The target is a DUF4062 domain-containing protein from Pricia sp., possibly just one domain of it: MQSNIRISAYFSHPIRGPKGKDATIKDMQLNNDIAILVSGMVKQALPVLDLYVPAVHDEYIIEAYFNKTHTEHDILEIDKIILARRDIMIIFAYKGVVSNGMQIETAHAKELGIPIFRFQSITGINALVENILNWYYIRQTSRNQDTCIS

The starting design is a 92-residue minibinder: MTKKEFIEIIEMMKPATANNIQQIKENGDDDDNKELIEKFRKIAKELREREERLIEQYKDEDDAEVSDEDLEELSSTYRRYLKYVEEIEKRQ

Predicted structure:
Amino acid sequence: MQSNIRISAYFSHPIRGPKGKDATIKDMQLNNDIAILVSGMVKQALPVLDLYVPAVHDEYIIEAYFNKTHTEHDILEIDKIILARRDIMIIFAYKGVVSNGMQIETAHAKELGIPIFRFQSITGINALVENILNWYYIRQTSRNQDTCIS
Amino acid sequence: MTKKEFIEIIEMMKPATANNIQQIKENGDDDDNKELIEKFRKIAKELREREERLIEQYKDEDDAEVSDEDLEELSSTYRRYLKYVEEIEKRQ
Repeated sequence: MQSNIRISAYFSHPIRGPKGKDATIKDMQLNNDIAILVSGMVKQALPVLDLYVPAVHDEYIIEAYFNKTHTEHDILEIDKIILARRDIMIIFAYKGVVSNGMQIETAHAKELGIPIFRFQSITGINALVENILNWYYIRQTSRNQDTCIS
Repeated sequence: MTKKEFIEIIEMMKPATANNIQQIKENGDDDDNKELIEKFRKIAKELREREERLIEQYKDEDDAEVSDEDLEELSSTYRRYLKYVEEIEKRQ
């Protein structure tokens, strides 16, 4: 993998998780902690990724939820703007959970034609990396041919 | 998260953190960056010590879940570490 290659990615993960509106601040902090650690493993496994991980930037998001200074809709709209500028979307469906916010992000990515890659746990990271690299290789081959087929 | 998964995460992170520490030491004698590099060295030491302690604590554990407190301790330290890595990378 050449060091000049970069793949920008939006890392979608649970914040409220399966409890939804019943999630406590501690629940959200725990979900963000898991996302931080697992995204680190993904970055280590595929260093060419430039990951945006909401949990890494989350102090202000959790504070906004806790103090009700921003609606969930406001925060999700910002995340959708960030997603729209990324090459790919990665969905971390921890324990099989895809929250309402993650579903909205997924629908937005599909609307924009952004490739989506899903995994559920650390055991799925190798397959995730293989799928991303396969997509990248196909994209590189298509760009080298530079035909009217995009 | 199970204790086994937690240890696997820590073991995977250790080589990357060691490499980042080495790269920063090799590049880090610029007077403009002295304070930032010293703060990085402090958090990297804290992270390394936490990783070593947690591996020893859990090395023979089964599939029981890791405590929320240990998970938070590692993730918060790693998050602070990552912010310093990012800041140093911007200045290179």

The site centres on a target helix that presents hydrophobic Leu30, Ile34, Ile36, Leu37 and Met41, with acidic Asp33 among them. The binder's helix 1 covers the side toward target Tyr94 and Ile122, while its helix 3 runs past target Asp33 and reaches Val56 and Asp58. All structures and binding effects here are computed, and none has been measured. Each mutant is built on and compared with the current lead, which at first is the starting design.

The first mutant is E65D/E72R. Binder Glu65 sits in a loop and forms a salt bridge with target Lys95, while Glu72 on helix 3 only grazes target Asp33. The pair is predicted to bind much better and becomes the current lead. Asp65 has no lasting contact, but Arg72 lies against target Asp33 and forms a salt bridge with it. Binder Asp68 also pairs with target Lys26, and binder Leu71 meets target Asp33. Replacing a like charge with an opposite one is the likely source of the gain, although the two mutations are not tested separately.

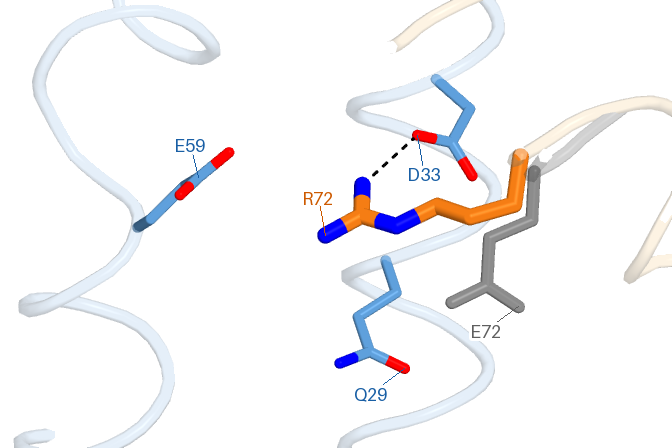
E72R beside target Gln29, Asp33 and Glu59, with the old side chain in gray, the new one in orange and target residues in blue. In every panel, a dashed line is a polar contact in that particular model; a bond that most other predictions lack is treated as absent in the text.

E5G/F6M changes helix 1, where binder Glu5 hydrogen-bonds to target Tyr94 and binder Phe6 brushes target Leu37. This is expected to reduce affinity sharply. Gly5 keeps only a faint contact with target Ile122, and Met6 makes no consistent one. Losing the hydrogen bond probably matters, and glycine may also loosen the helix.

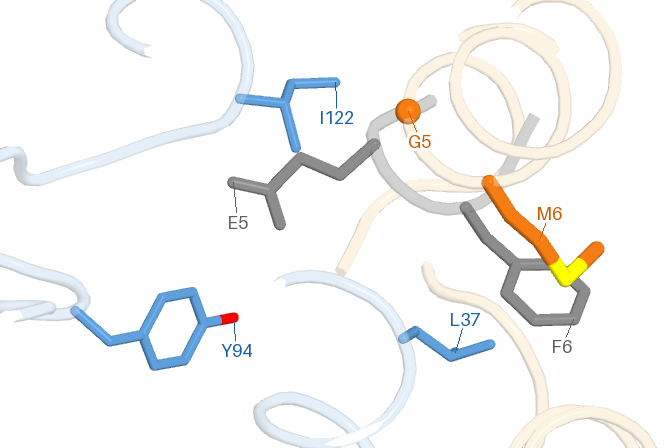
E5G/F6M with target Leu37, Tyr94 and Ile122.

In E8I/E86K, the binder's Glu8 starts out against target Ile122, while its Glu86 on helix 3 stays clear of the target. The mutant is predicted to bind worse. Ile8 still meets target Ile122 and Lys86 finds no partner, but the salt bridges from binder Asp68 and Arg79 to target Lys26 and Glu59 disappear, as does the contact of binder Leu71 with target Asp33. These distant losses suggest a shift in how the binder sits, which either mutation could cause.

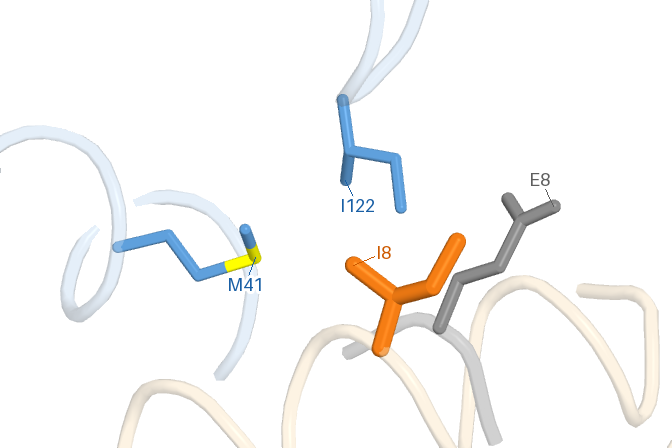
E8I with target Met41 and Ile122.

E5Y/S75L replaces two hydrogen-bonding residues. Binder Glu5 bonds to target Tyr94, and Ser75 on helix 3 bonds to target Asp33 while nestling against target Ile36 and Leu37. The change is expected to hurt badly. No reliable bound arrangement emerges, so there are no new contacts to read. Leucine may be too large for the serine's space, but the loss of Glu5 could equally be responsible.

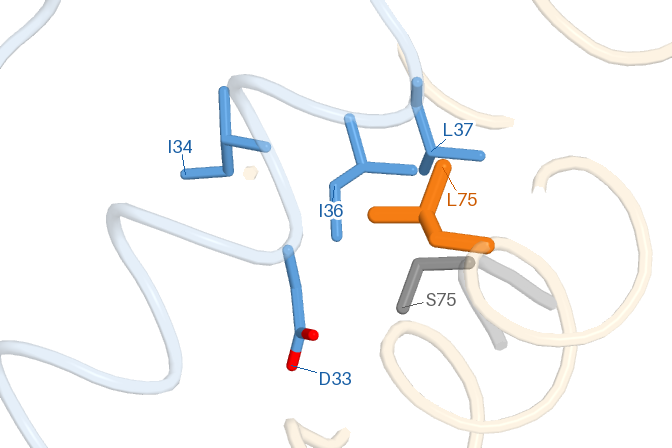
S75L laid onto the earlier design's pose, with target Asp33, Ile34, Ile36 and Leu37.

Next is M13F/K83H. Met13 on helix 1 rests on target Met41, and Lys83 on helix 3 just reaches target Val56. Predicted binding is much worse. Phe13 nevertheless spreads over target Leu37, Gly40 and Met41, and binder Met12 gains a backbone hydrogen bond with target Gln44, while His83 has no regular partner. The contacts don't explain the drop, which is a reminder that touching more of the target need not mean fitting it better.

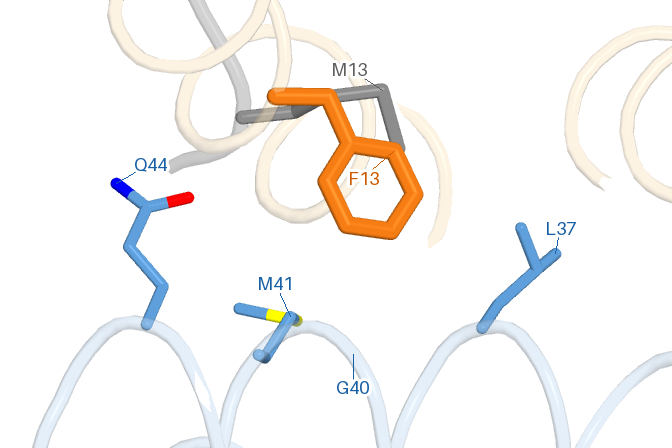
M13F with target Leu37, Gly40, Met41 and Gln44.

L71Y/R72M alters neighbours on helix 3: Leu71, which lies against target Asp33 and Ile34, and Arg72, which forms the salt bridge to that aspartate. A large loss of affinity is expected. The binder can no longer be placed with confidence. Methionine cannot supply the charge pair, and tyrosine may crowd the target helix, so both are plausible causes.

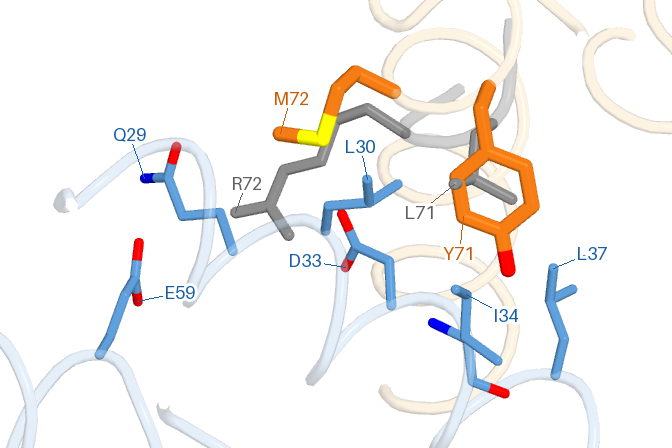
L71Y/R72M with target Gln29, Leu30, Asp33, Ile34, Leu37 and Glu59.

E8L/S75A returns to binder Glu8, on target Ile122, and binder Ser75, which hydrogen-bonds to target Asp33 beside Ile36 and Leu37. This mutant is expected to enhance affinity greatly, and it takes over as the current lead. Leu8 stays on target Ile122, and Ala75 fits against target Asp33 and Leu37 without the hydrogen bond. Among other shifts, binder Arg79 pairs with target Asp58 and binder Leu71 reaches target Leu30, while the bridge to target Lys26 goes. Both new residues favor helices and offer nonpolar surface to nonpolar neighbours, which may explain the gain. The isoleucine tried at position 8 is beta-branched and less suited to a helix.

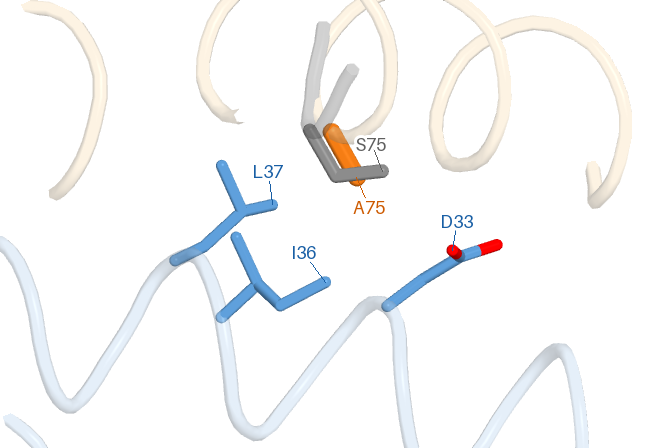
S75A with target Asp33, Ile36 and Leu37.

Further along helix 3 comes Y78V/L82Q. Binder Tyr78 covers target Leu37, Gly40 and Met41, whereas binder Leu82 has no persistent contact. The pair is expected to hurt. Val78 reaches only target Leu37, and Gln82 skims target Gly40. A glycine leaves a hollow on a helix surface, and the aromatic ring probably fills it in a way valine cannot.

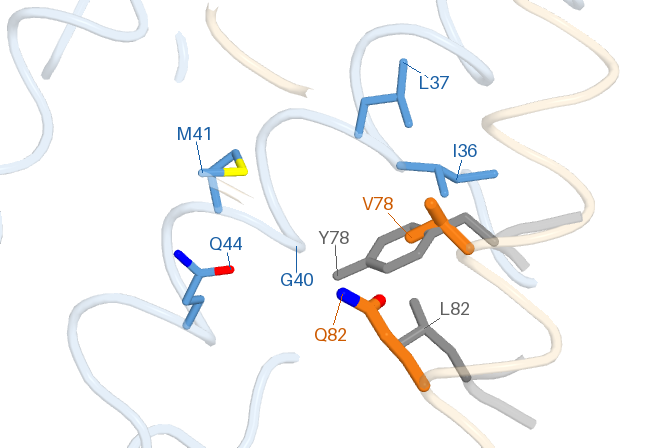
Y78V/L82Q with target Ile36, Leu37, Gly40, Met41 and Gln44.

E49P/L82Q combines the same glutamine with a mutation in helix 2, and neither Glu49 nor Leu82 of the binder regularly touches the target. Predicted binding is essentially unchanged, so the current lead stays. Pro49 remains off the interface, Gln82 leans on target Val56, and helix 1 trades some contacts for others. Since Gln82 appears tolerated, Y78V looks like the costly half of the previous mutant.

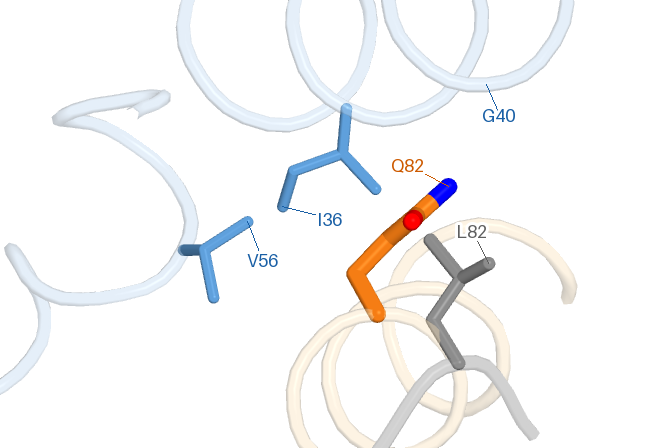
L82Q with target Ile36, Gly40 and Val56.

With N20E/R79K, the residues replaced are Asn20, on helix 1 outside the interface, and Arg79, on helix 3, which lies on target Ile36 and pairs with target Asp58. Affinity is expected to stay about level, and the mutant is not kept. Glu20 makes no steady contact. Lys79 lies across target Ile36 and Val56 and hydrogen-bonds to the backbone of target Ala55, perhaps a fair exchange for the salt bridge.

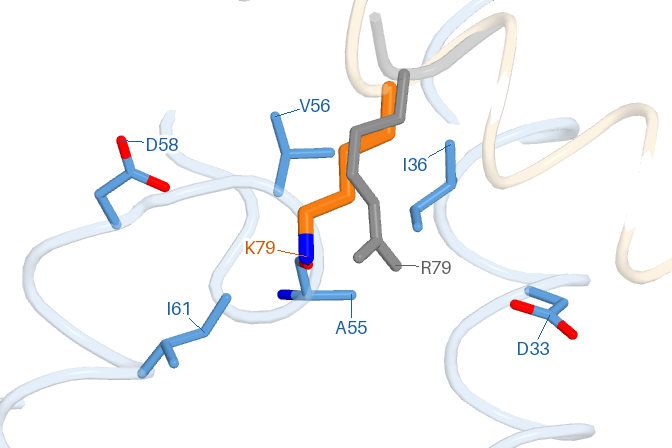
R79K with target Asp33, Ile36, Ala55, Val56, Asp58 and Ile61.

M12Y/L74I involves both contact helices. Binder Met12 sits on target Met41 and makes a backbone hydrogen bond with target Gln44, and binder Leu74 presses on target Leu37. This one is predicted to bind far worse. Tyr12 contacts target Met41, Gln44 and Ala45 without the hydrogen bond, and Ile74 keeps target Leu37. Some contacts appear elsewhere, but binder Ala75 loses target Leu37 and binder Tyr78 loses target Met41. The bulkier ring or the altered branching may disturb the central packing.

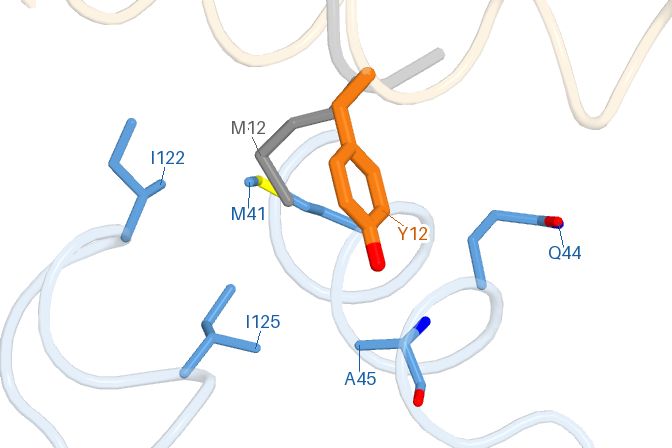
M12Y with target Met41, Gln44, Ala45, Ile122 and Ile125.

R79K/L82Q joins two mutations already seen. In the current lead, Arg79 still contacts target Ile36 and Asp58, and Leu82 has no stable partner on the target. Together they are expected to help, making this the current lead. Lys79 rests on target Ile36 and Val56 and now hydrogen-bonds to the backbone of Val56. Binder Leu71 regains target Asp33, while Gln82 holds no lasting contact. The lysine may suit this edge of the site, but neither mutation gave a predicted gain with its earlier partners, and the contacts don't clearly show why the combination does.

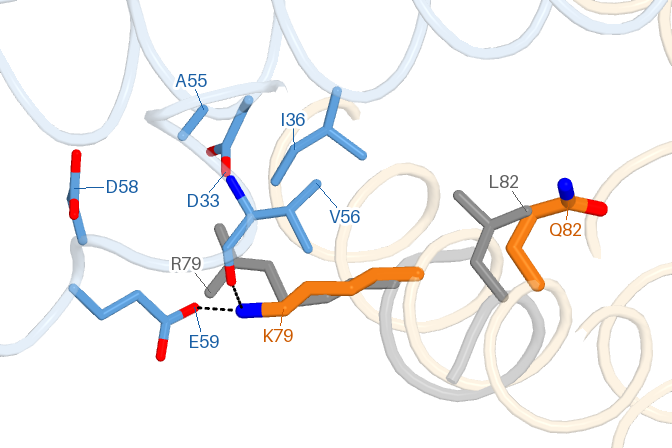
R79K/L82Q with target Asp33, Ile36, Ala55, Val56, Asp58 and Glu59.

T2R/R72Y changes binder Thr2, a loop residue lightly touching target Tyr94, and binder Arg72, which lies along target Gln29 and pairs with target Asp33. It is expected to reduce affinity severely. The complex has no dependable predicted arrangement. Arg2 may contribute, but this result echoes the earlier mutant lacking Arg72 and points to the salt bridge.

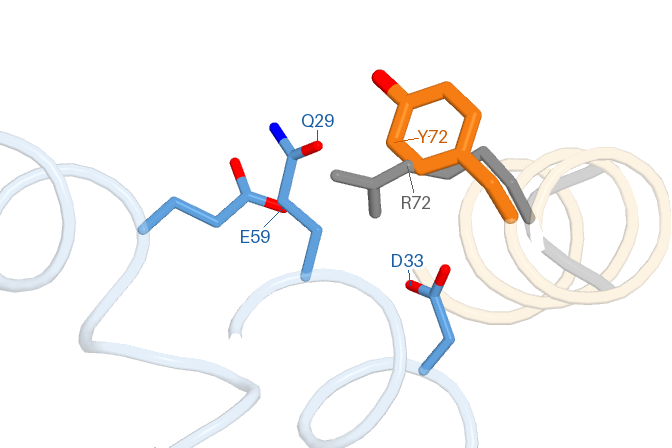
R72Y laid onto the earlier design's pose, with target Gln29, Asp33 and Glu59.

In L8M/L71A, two binder leucines are replaced: Leu8, on target Ile122, and Leu71, on target Leu30, Asp33 and Ile34. The prediction is for weaker binding. Met8 keeps target Ile122 and adds Thr123, but Ala71 makes only glancing contact with target Leu30, Asp33 and Leu37. Alanine is probably too short to cover this patch.

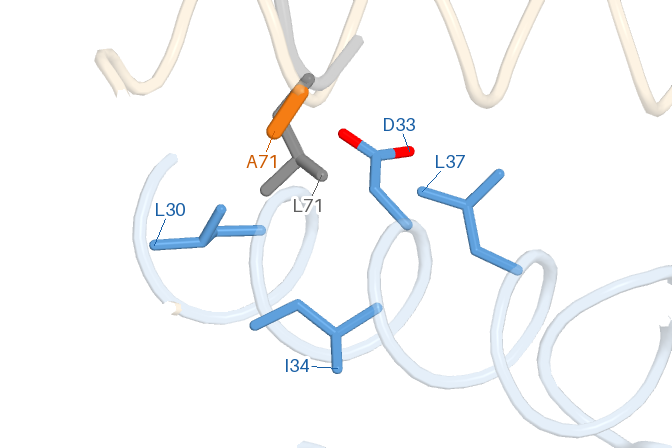
L71A with target Leu30, Asp33, Ile34 and Leu37.

M13A/L71V varies that same Leu71 along with binder Met13, which touches target Met41. These mutations are expected to hurt. Ala13 still meets target Met41, but Val71 retains only target Leu30, and binder Tyr78 comes off target Leu37. With tyrosine, alanine and valine all appearing in poorer mutants, position 71 seems to prefer leucine's size and shape, though each came with a second mutation.

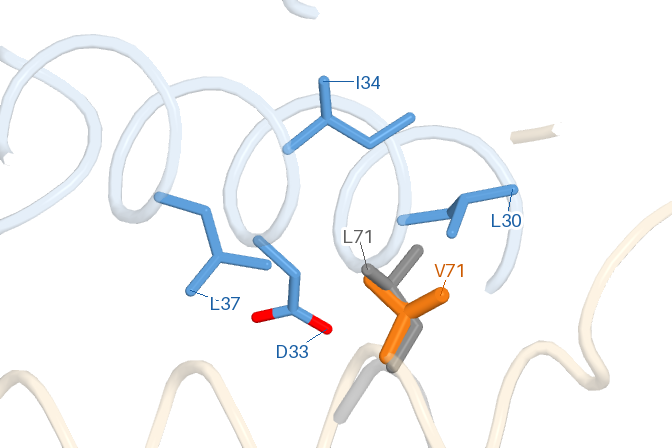
L71V with target Leu30, Asp33, Ile34 and Leu37.

E5K/L74V replaces binder Glu5, which lies against target Tyr94 and hydrogen-bonds to it, and binder Leu74, which contacts target Leu37. The mutant is predicted to bind much worse. Its placement on the target is too uncertain to give contacts. Lysine cannot accept a hydrogen bond as glutamate does, and valine has less reach than leucine, so either could be at fault.

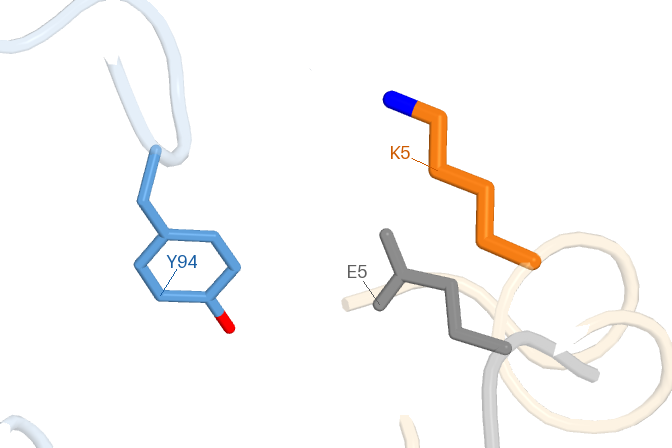
E5K with target Tyr94.

The best design overall is the lead produced by R79K/L82Q. It carries E8L/E65D/E72R/S75A/R79K/L82Q, has a confidently modelled interface and is predicted to bind far better than the start.

Its sequence is: MTKKEFILIIEMMKPATANNIQQIKENGDDDDNKELIEKFRKIAKELREREERLIEQYKDEDDADVSDEDLRELASTYKRYQKYVEEIEKRQ

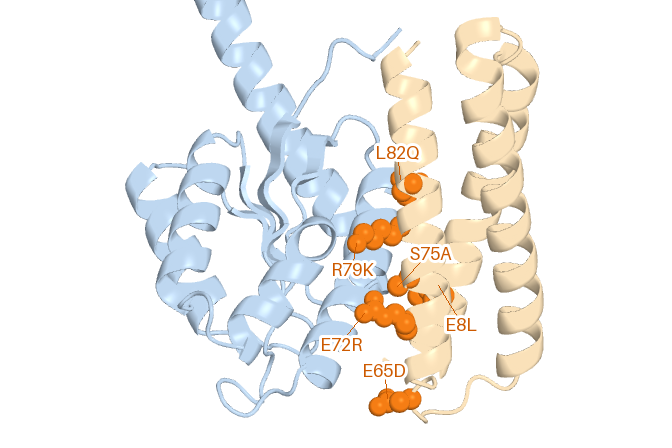
The whole final complex, with the target in pale blue, the binder in pale orange and side chains that differ from the start as orange spheres.

For this target, the predictions favor two binder helices that enclose the hydrophobic patch around target Leu37 and Met41, with polar anchors at its edges. On helix 1, that means nonpolar Leu8, Ile9, Met12 and Met13 over target Leu37, Met41 and Ile122, plus Glu5 to hydrogen-bond with target Tyr94. On helix 3, it means leucines at 71 and 74, a positive Arg72 opposite target Asp33, a small alanine at 75 where the helices come close, an aromatic Tyr78 over target Gly40, and Lys79 reaching target Ile36 and Val56, favored in combination with Gln82.

The predictions argue against giving up binder Glu5 or Arg72, shrinking positions 71 or 78, putting beta-branched residues at 8, 71 or 74, and adding bulk at 12, 13, 71 or 75. Because the mutations come in pairs, these preferences are inferences, firmest where several mutants agree, as at binder positions 5, 71 and 72.